Researcher: How does a nanobody grip a largely helical surface where a few leucines and isoleucines lie among many charged side chains? That is the problem posed by this LpdD-like chaperone-like domain-containing protein from a Schekmanbacteria bacterium.

The target sequence is: MKISSGKGRTKVTIEARILGNDLLISLYGGTKPHIGAVALSVTRRSLKNRKKKSASTSILTLTGHKDDLIAKSVAEKVSTELGRNVVVAAGVHIEKAKDEEILKIIEESEKCADKIIRRFTSMK

The starting nanobody, our initial reference, is: QVQLQESGGGLVQAGGSLRLSCAASGSISSIYQMGWYRQAPGKQRELVAVIPYGTPLYADSVKGRFTISRDNAKNTVYLQMDSLRPEDTAVYYCNARTYGGFTEDYWGQGTQVTVSS

The two are predicted to dock like this:
Amino acid sequence: MKISSGKGRTKVTIEARILGNDLLISLYGGTKPHIGAVALSVTRRSLKNRKKKSASTSILTLTGHKDDLIAKSVAEKVSTELGRNVVVAAGVHIEKAKDEEILKIIEESEKCADKIIRRFTSMK
Amino acid sequence: QVQLQESGGGLVQAGGSLRLSCAASGSISSIYQMGWYRQAPGKQRELVAVIPYGTPLYADSVKGRFTISRDNAKNTVYLQMDSLRPEDTAVYYCNARTYGGFTEDYWGQGTQVTVSS
Repeated sequence: MKISSGKGRTKVTIEARILGNDLLISLYGGTKPHIGAVALSVTRRSLKNRKKKSASTSILTLTGHKDDLIAKSVAEKVSTELGRNVVVAAGVHIEKAKDEEILKIIEESEKCADKIIRRFTSMK
Repeated sequence: QVQLQESGGGLVQAGGSLRLSCAASGSISSIYQMGWYRQAPGKQRELVAVIPYGTPLYADSVKGRFTISRDNAKNTVYLQMDSLRPEDTAVYYCNARTYGGFTEDYWGQGTQVTVSS
């Protein structure tokens, strides 16, 4: 499954592969796809009674804080909302990125996560 | 839902300083980003500063003059505005973004900042 959000230099693409009950996700954009960070989110919901859904996230950072922030956010959101374990490999590189472009990438990454969640929720 | 309460706006001379505050209340556990946008008369609302996951990001026009910070214990975001210029005159809006379910934006009522020359 491949979904994109945004245009131009701040376009973000998300790909999701189902591994049994778990999700393997790649998130990328900019001039060259790469892996800047990897996040693993493990659902903590043991009982579906009154307890809140949550996820515990581990992060491996290869480059810059931007990719680890994106990887963490997307992994936590998708894992929490779908109740599945999720791995996100994230890498967006924009040469000489302005802070506004970094913010836009974060926004488009969150929209990609929302689109993935909607897609999997509709597959009941 | 999330409610945002802003304070700290006002009139100041060019070169002066102001500090804005915004406290979040309600369903705050899913807030991943807080920050400030501004809108001058006849212009579109534009980014000033945001602090996703504690990492500050700034518009180029304010970088080096404005500092955003967040007190997580109080769920409050601050904008320290130094070296103010007449072009900083605008209504400043607090913003919060959440990730529970789908991404949603919440906005404060706005606070006027006026910088006289």

Modeller: Every structure and binding outcome here is predicted, and none is measured. Numbering runs sequentially along each chain, with no antibody scheme. Changes are always in the binder, and the residues they touch are the target's.

Researcher: The first round pairs Gln33Arg in CDR1 with Gly100Glu in CDR3. Gln33 grazes target Leu103, and Gly100 grazes Glu81. What happens to the bound state?

Modeller: It is predicted to be destabilised, with no reliable pose. Glu100 might repel Glu81, but the two changes cannot be separated.

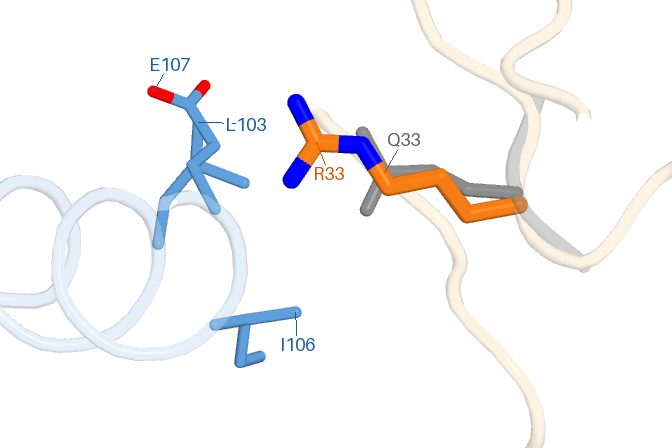
Gln33Arg overlaid on the reference pose near Leu103, Ile106 and Glu107, with the old side chain gray, the new orange and target residues blue. Only one of the repeated predictions is pictured each time, with dashes for its possible hydrogen bonds; a bond that most other predictions lack is treated as absent in the text.

Researcher: Next come Tyr53Thr and Gly100His. Tyr53, in CDR2, rests on target Leu69 and hydrogen-bonds to Ser73. My colleague expects poorer binding. Do you?

Modeller: Yes, the prediction agrees, and the placement is uncertain. Threonine may be too short to replace the ring and its hydroxyl.

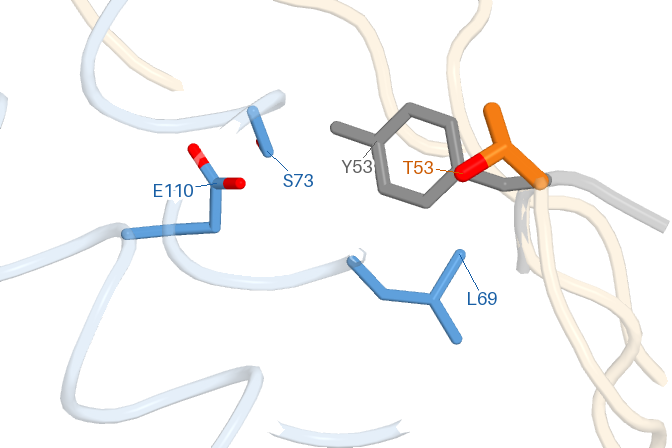
Tyr53Thr overlaid on the reference pose near target Leu69, Ser73 and Glu110.

Researcher: In CDR3, Tyr99 lies against target Lys77, while Thr103 hydrogen-bonds to Lys77 and Asp114. Which way do Tyr99Trp and Thr103Ile push binding?

Modeller: Downward in the prediction, with no settled pose. Isoleucine lacks threonine's hydroxyl, which could leave those charges without a partner.

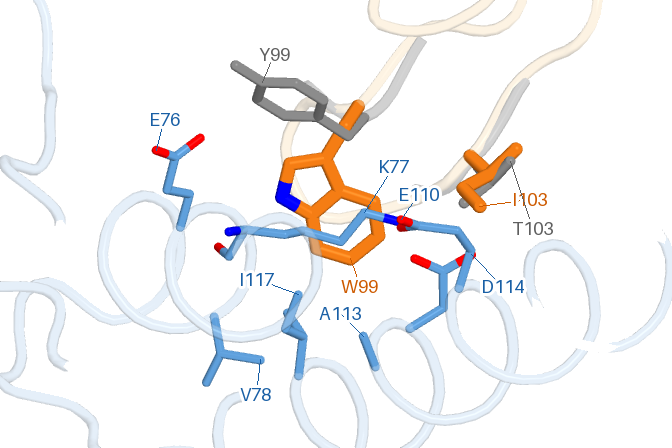
Tyr99Trp and Thr103Ile overlaid on the reference pose near target Lys77 and Asp114.

Researcher: How would you characterise Tyr99Trp with Gly100Glu, at the contacts with Lys77 and Glu81?

Modeller: The modelled complex is less stable. Without a dependable pose, contacts cannot tell us which change is responsible.

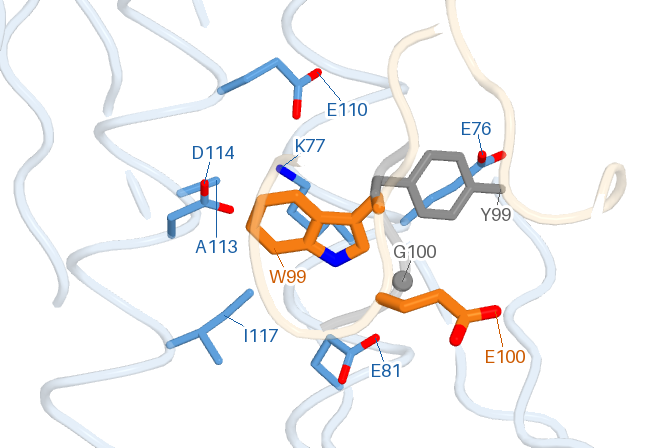
Tyr99Trp and Gly100Glu overlaid on the reference pose near target Lys77 and Glu81.

Researcher: Leu57, in CDR2, nestles against target Asp99, Ile102 and Leu103. Is my colleague right that Leu57Val with Tyr99His, beside Lys77, binds more poorly?

Modeller: Yes, as predicted, and no clear pose emerges. Both side chains shrink, plausibly loosening two separate contacts.

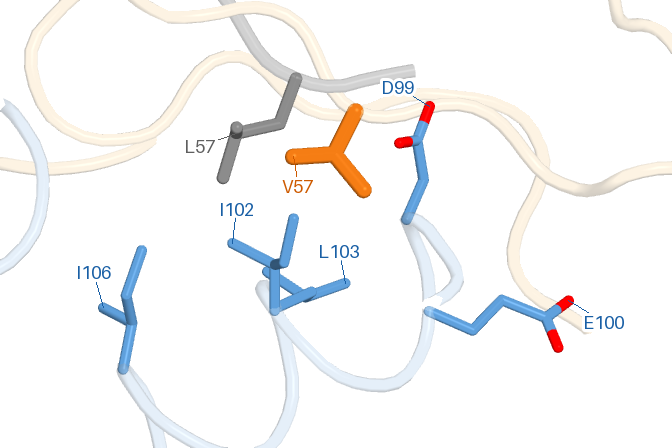
Leu57Val beside target Asp99, Ile102 and Leu103.

Researcher: Where do Leu57Tyr and Tyr58Val take binding? Tyr58 neighbours that leucine and hydrogen-bonds through its backbone to target Asp99.

Modeller: Predicted binding falls, and the arrangement is unresolved. A ring may fit the leucine's space badly, or valine may disturb the backbone.

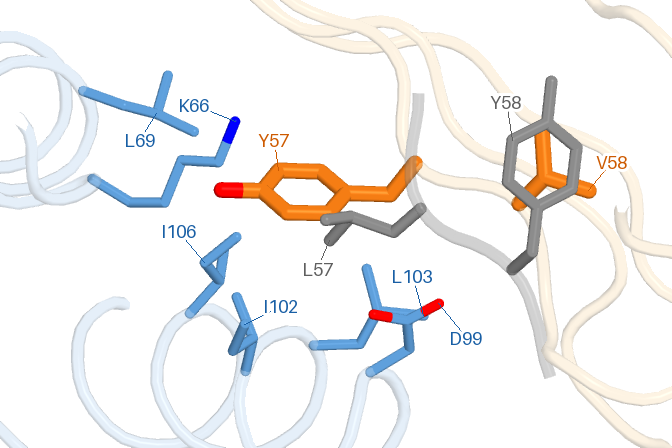
Leu57Tyr and Tyr58Val near target Asp99, Ile102 and Leu103.

Researcher: Ser29, in CDR1, has no lasting contact, while Gly101 makes a backbone hydrogen bond to target Glu81. What is the impact of Ser29Trp with Gly101Ile?

Modeller: The computed bound state is destabilised and poorly defined. A purely hydrophobic side chain may be unwelcome beside that carboxylate.

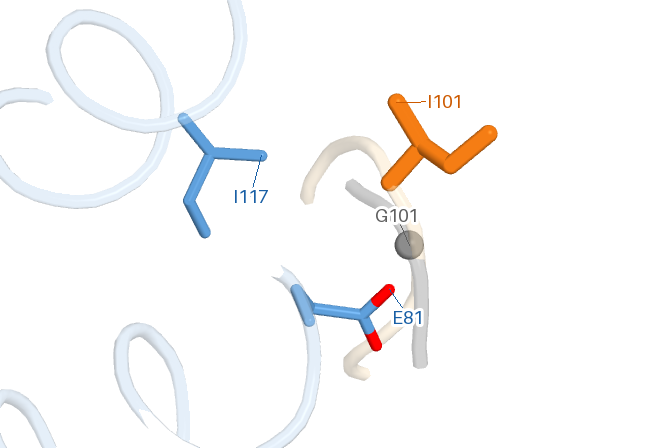
Gly101Ile near target Glu81 and Ile117.

Researcher: My colleague doubts Gln33Trp with Gly101Leu, at the positions touching Leu103 and Glu81. Your opinion?

Modeller: Binding is indeed predicted to be weaker, without a trustworthy pose. That fits the same reading of position 101, though Trp33 could also crowd the interface.

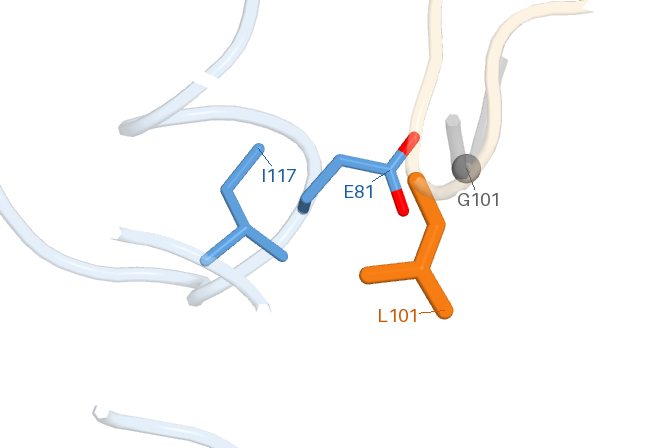
Gly101Leu overlaid on the reference pose near target Glu81 and Ile117.

Researcher: Tyr32, in CDR1, leans on target Glu110, and Leu57 covers Ile102 and Leu103. In which direction do Tyr32Leu and Leu57Ala move binding?

Modeller: Down, by prediction, with no firm placement. Smaller and larger replacements for Leu57 have both fared badly, suggesting a close fit, although each had a companion change.

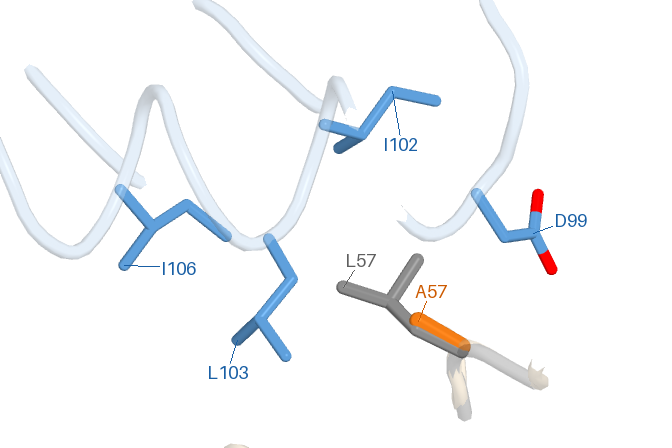
Leu57Ala overlaid on the reference pose near target Asp99, Ile102 and Leu103.

Researcher: What do Ser30Gly and Phe102Tyr do to the complex? Ser30, in CDR1, has no regular partner, and Phe102, in CDR3, sits against target Asp114 and Arg118.

Modeller: They are predicted to destabilise it, leaving the pose uncertain. Glycine might loosen CDR1, but the contacts offer no explanation.

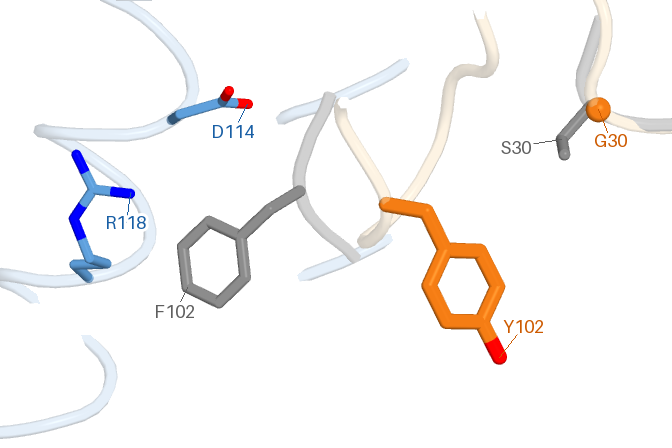
Phe102Tyr and Ser30Gly overlaid on the reference pose, with target Asp114 and Arg118.

Researcher: Does Ser29Thr with Tyr53His bind more poorly, as my colleague thinks? Only Tyr53 has steady contacts, with Leu69 and Ser73.

Modeller: Yes, in the model, which finds no convincing pose. Histidine, like threonine, may lack tyrosine's reach. The starting design remains the reference.

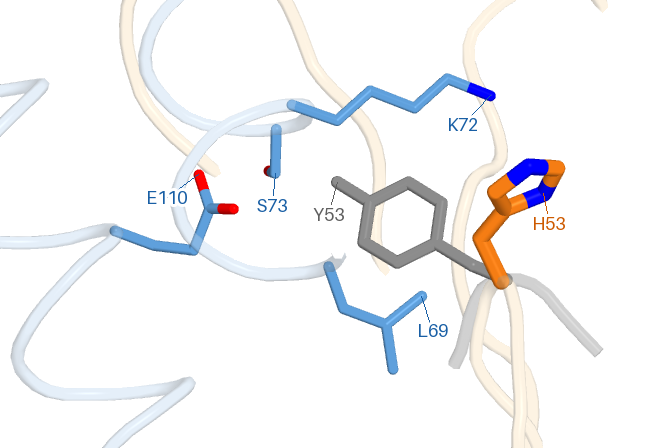
Tyr53His overlaid on the reference pose near target Leu69 and Ser73.

Researcher: Thr55, in CDR2, touches target Leu69, and Tyr99 touches Lys77. Which way do Thr55Leu and Tyr99Trp push binding?

Modeller: Upward in the prediction, so this becomes the reference. Leu55 meets target Lys66, and Trp99 stays on Lys77. Larger nonpolar surfaces may cover the lysines' hydrocarbon stems better. Since Trp99 also appeared in losing pairs, its company evidently matters.

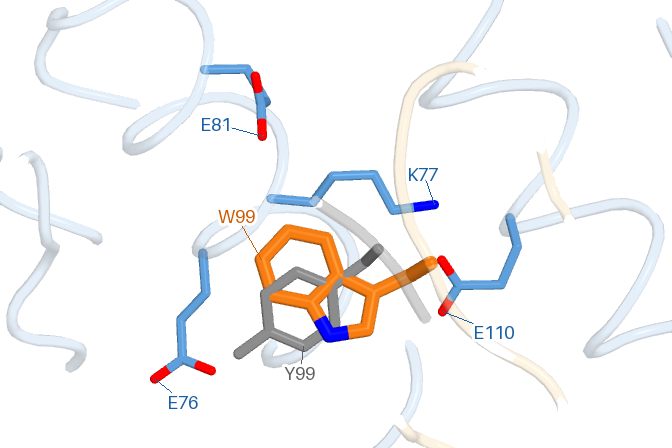
Tyr99Trp near target Glu76, Lys77 and Glu81.

Researcher: In this reference, Gly101 just brushes target Asp114, and Phe102 brushes Arg118. How do Gly101Arg and Phe102Tyr affect the bound state?

Modeller: It is predicted to be stabilised, and both changes carry forward. Arg101 lightly touches Glu81, Asp114, Ile117 and Thr121, while Tyr102 still only skims Arg118. A positive charge may suit these acids better than isoleucine or leucine did, but such faint contacts cannot apportion the credit.

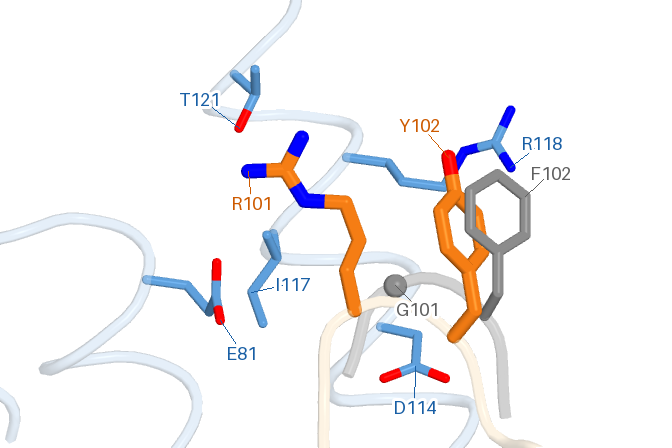
Gly101Arg and Phe102Tyr near target Glu81, Asp114, Ile117 and Arg118.

Researcher: Leu55 now rests on target Leu69, and Trp99 spans Glu76, Lys77 and Thr80. My colleague expects Leu55Ser with Trp99Tyr to bind more poorly. Is that so?

Modeller: Yes, predicted binding is far weaker, with no assured pose. Both positions lose nonpolar surface, supporting the idea that bulk helps at one or both. The reference stands.

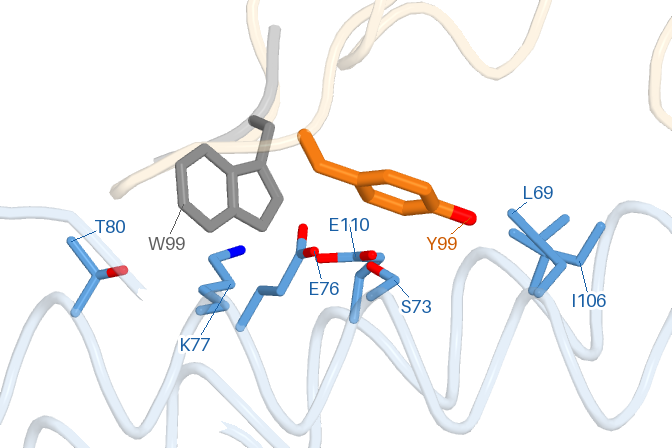
Trp99Tyr near target Glu76, Lys77 and Thr80.

Researcher: Where do Gln33Arg and Gly100Glu push binding on this reference? Gln33 grazes target Leu103, and Gly100 grazes Lys77 and Asp114.

Modeller: Predicted binding stays about level, so neither is kept. Arg33 lies against Leu103 and forms a salt bridge with Glu107, while Glu100 hydrogen-bonds through its backbone to Lys77. Binder Tyr32, Arg97 and Trp99 gain polar contacts, but Tyr53 loses its contacts with Ile106 and Glu110, perhaps offsetting the gains. This pair hurt the starting design, so any penalty depends on context.

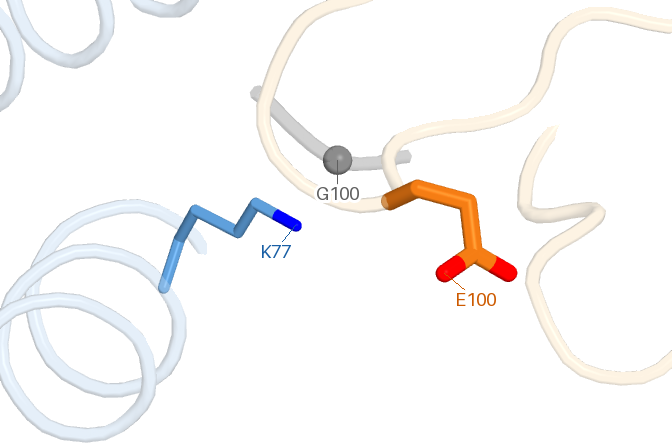
Gly100Glu beside target Lys77.

Researcher: Pro56, in CDR2, scarcely reaches target Asp99. What is the impact of Pro56Ile with the same Gly100Glu?

Modeller: The modelled bound state is essentially unaltered, and the reference stays. Ile56 remains marginal, and Glu100 again bonds to Lys77 through its backbone, which needs no particular side chain. Binder Tyr32 and Trp99 gain contacts while Tyr53 loses its hydrogen bond to Ser73, possibly another even trade.

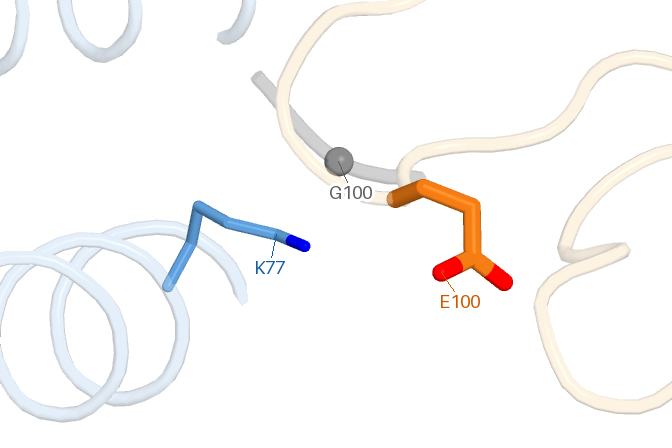
Gly100Glu next to target Lys77.

Researcher: Pro52, in CDR2, sits on target Ile106, and Gly100 still grazes Lys77 and Asp114. Is my colleague right that Pro52Tyr with Gly100Arg binds more poorly?

Modeller: No, it is predicted to bind more strongly, and both are kept. Tyr52 covers Leu69 and Ile106 and hydrogen-bonds to Glu110, while Arg100 only brushes Glu81. Binder Tyr53 gives up its Ile106 and Glu110 contacts, and Tyr102 settles against Asp114 and Ile117. A ring with a polar tip seems suited to this hydrophobic patch with its acidic edge, though neither change is isolated.

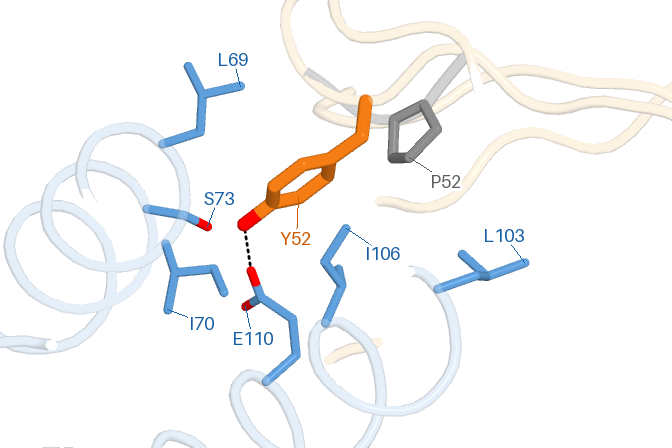
Pro52Tyr near target Leu69, Ile106 and Glu110.

Researcher: Which design is best overall?

Modeller: That one, carrying Pro52Tyr, Thr55Leu, Tyr99Trp, Gly100Arg, Gly101Arg and Phe102Tyr. It is predicted to bind far better than the start, with moderate confidence in the interface.

Its sequence is: QVQLQESGGGLVQAGGSLRLSCAASGSISSIYQMGWYRQAPGKQRELVAVIYYGLPLYADSVKGRFTISRDNAKNTVYLQMDSLRPEDTAVYYCNARTWRRYTEDYWGQGTQVTVSS

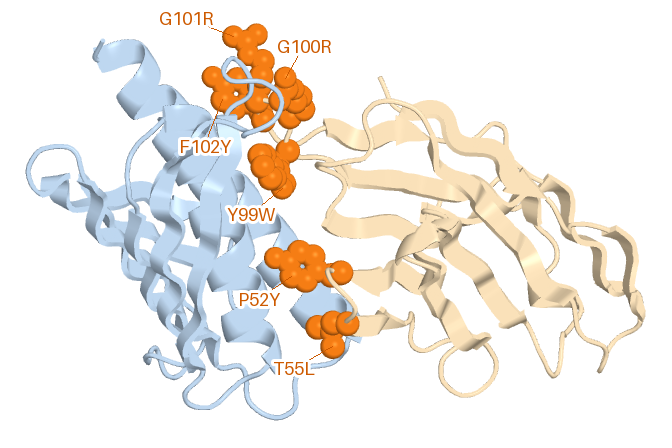
The whole final complex, with the target pale blue, the binder pale orange and side chains that differ from the start as orange spheres.

Researcher: So what does this target want from a binder?

Modeller: The predictions favor covering target Leu69, Ile102, Leu103 and Ile106 with aliphatic side chains at binder positions 47, 50, 55 and 57, plus tyrosines at 52 and 53 that also hydrogen-bond to Glu110 and Ser73. In CDR3, they favor tryptophan at 99 over target Lys77 and Thr80, arginines at 100 and 101 near Glu81, an aromatic ring at 102, and a hydroxyl at 103 for Lys77 and Asp114. Binder Asp60, Lys63 and Arg97 supply salt bridges to target Lys98, Asp99 and Glu107, respectively.

They disfavor shrinking binder positions 53, 55 and 99, replacing Leu57, and putting purely hydrophobic side chains at 101 or 103. Every change came in a pair, so these preferences are inferences, and an added salt bridge or hydrogen bond need not improve predicted binding.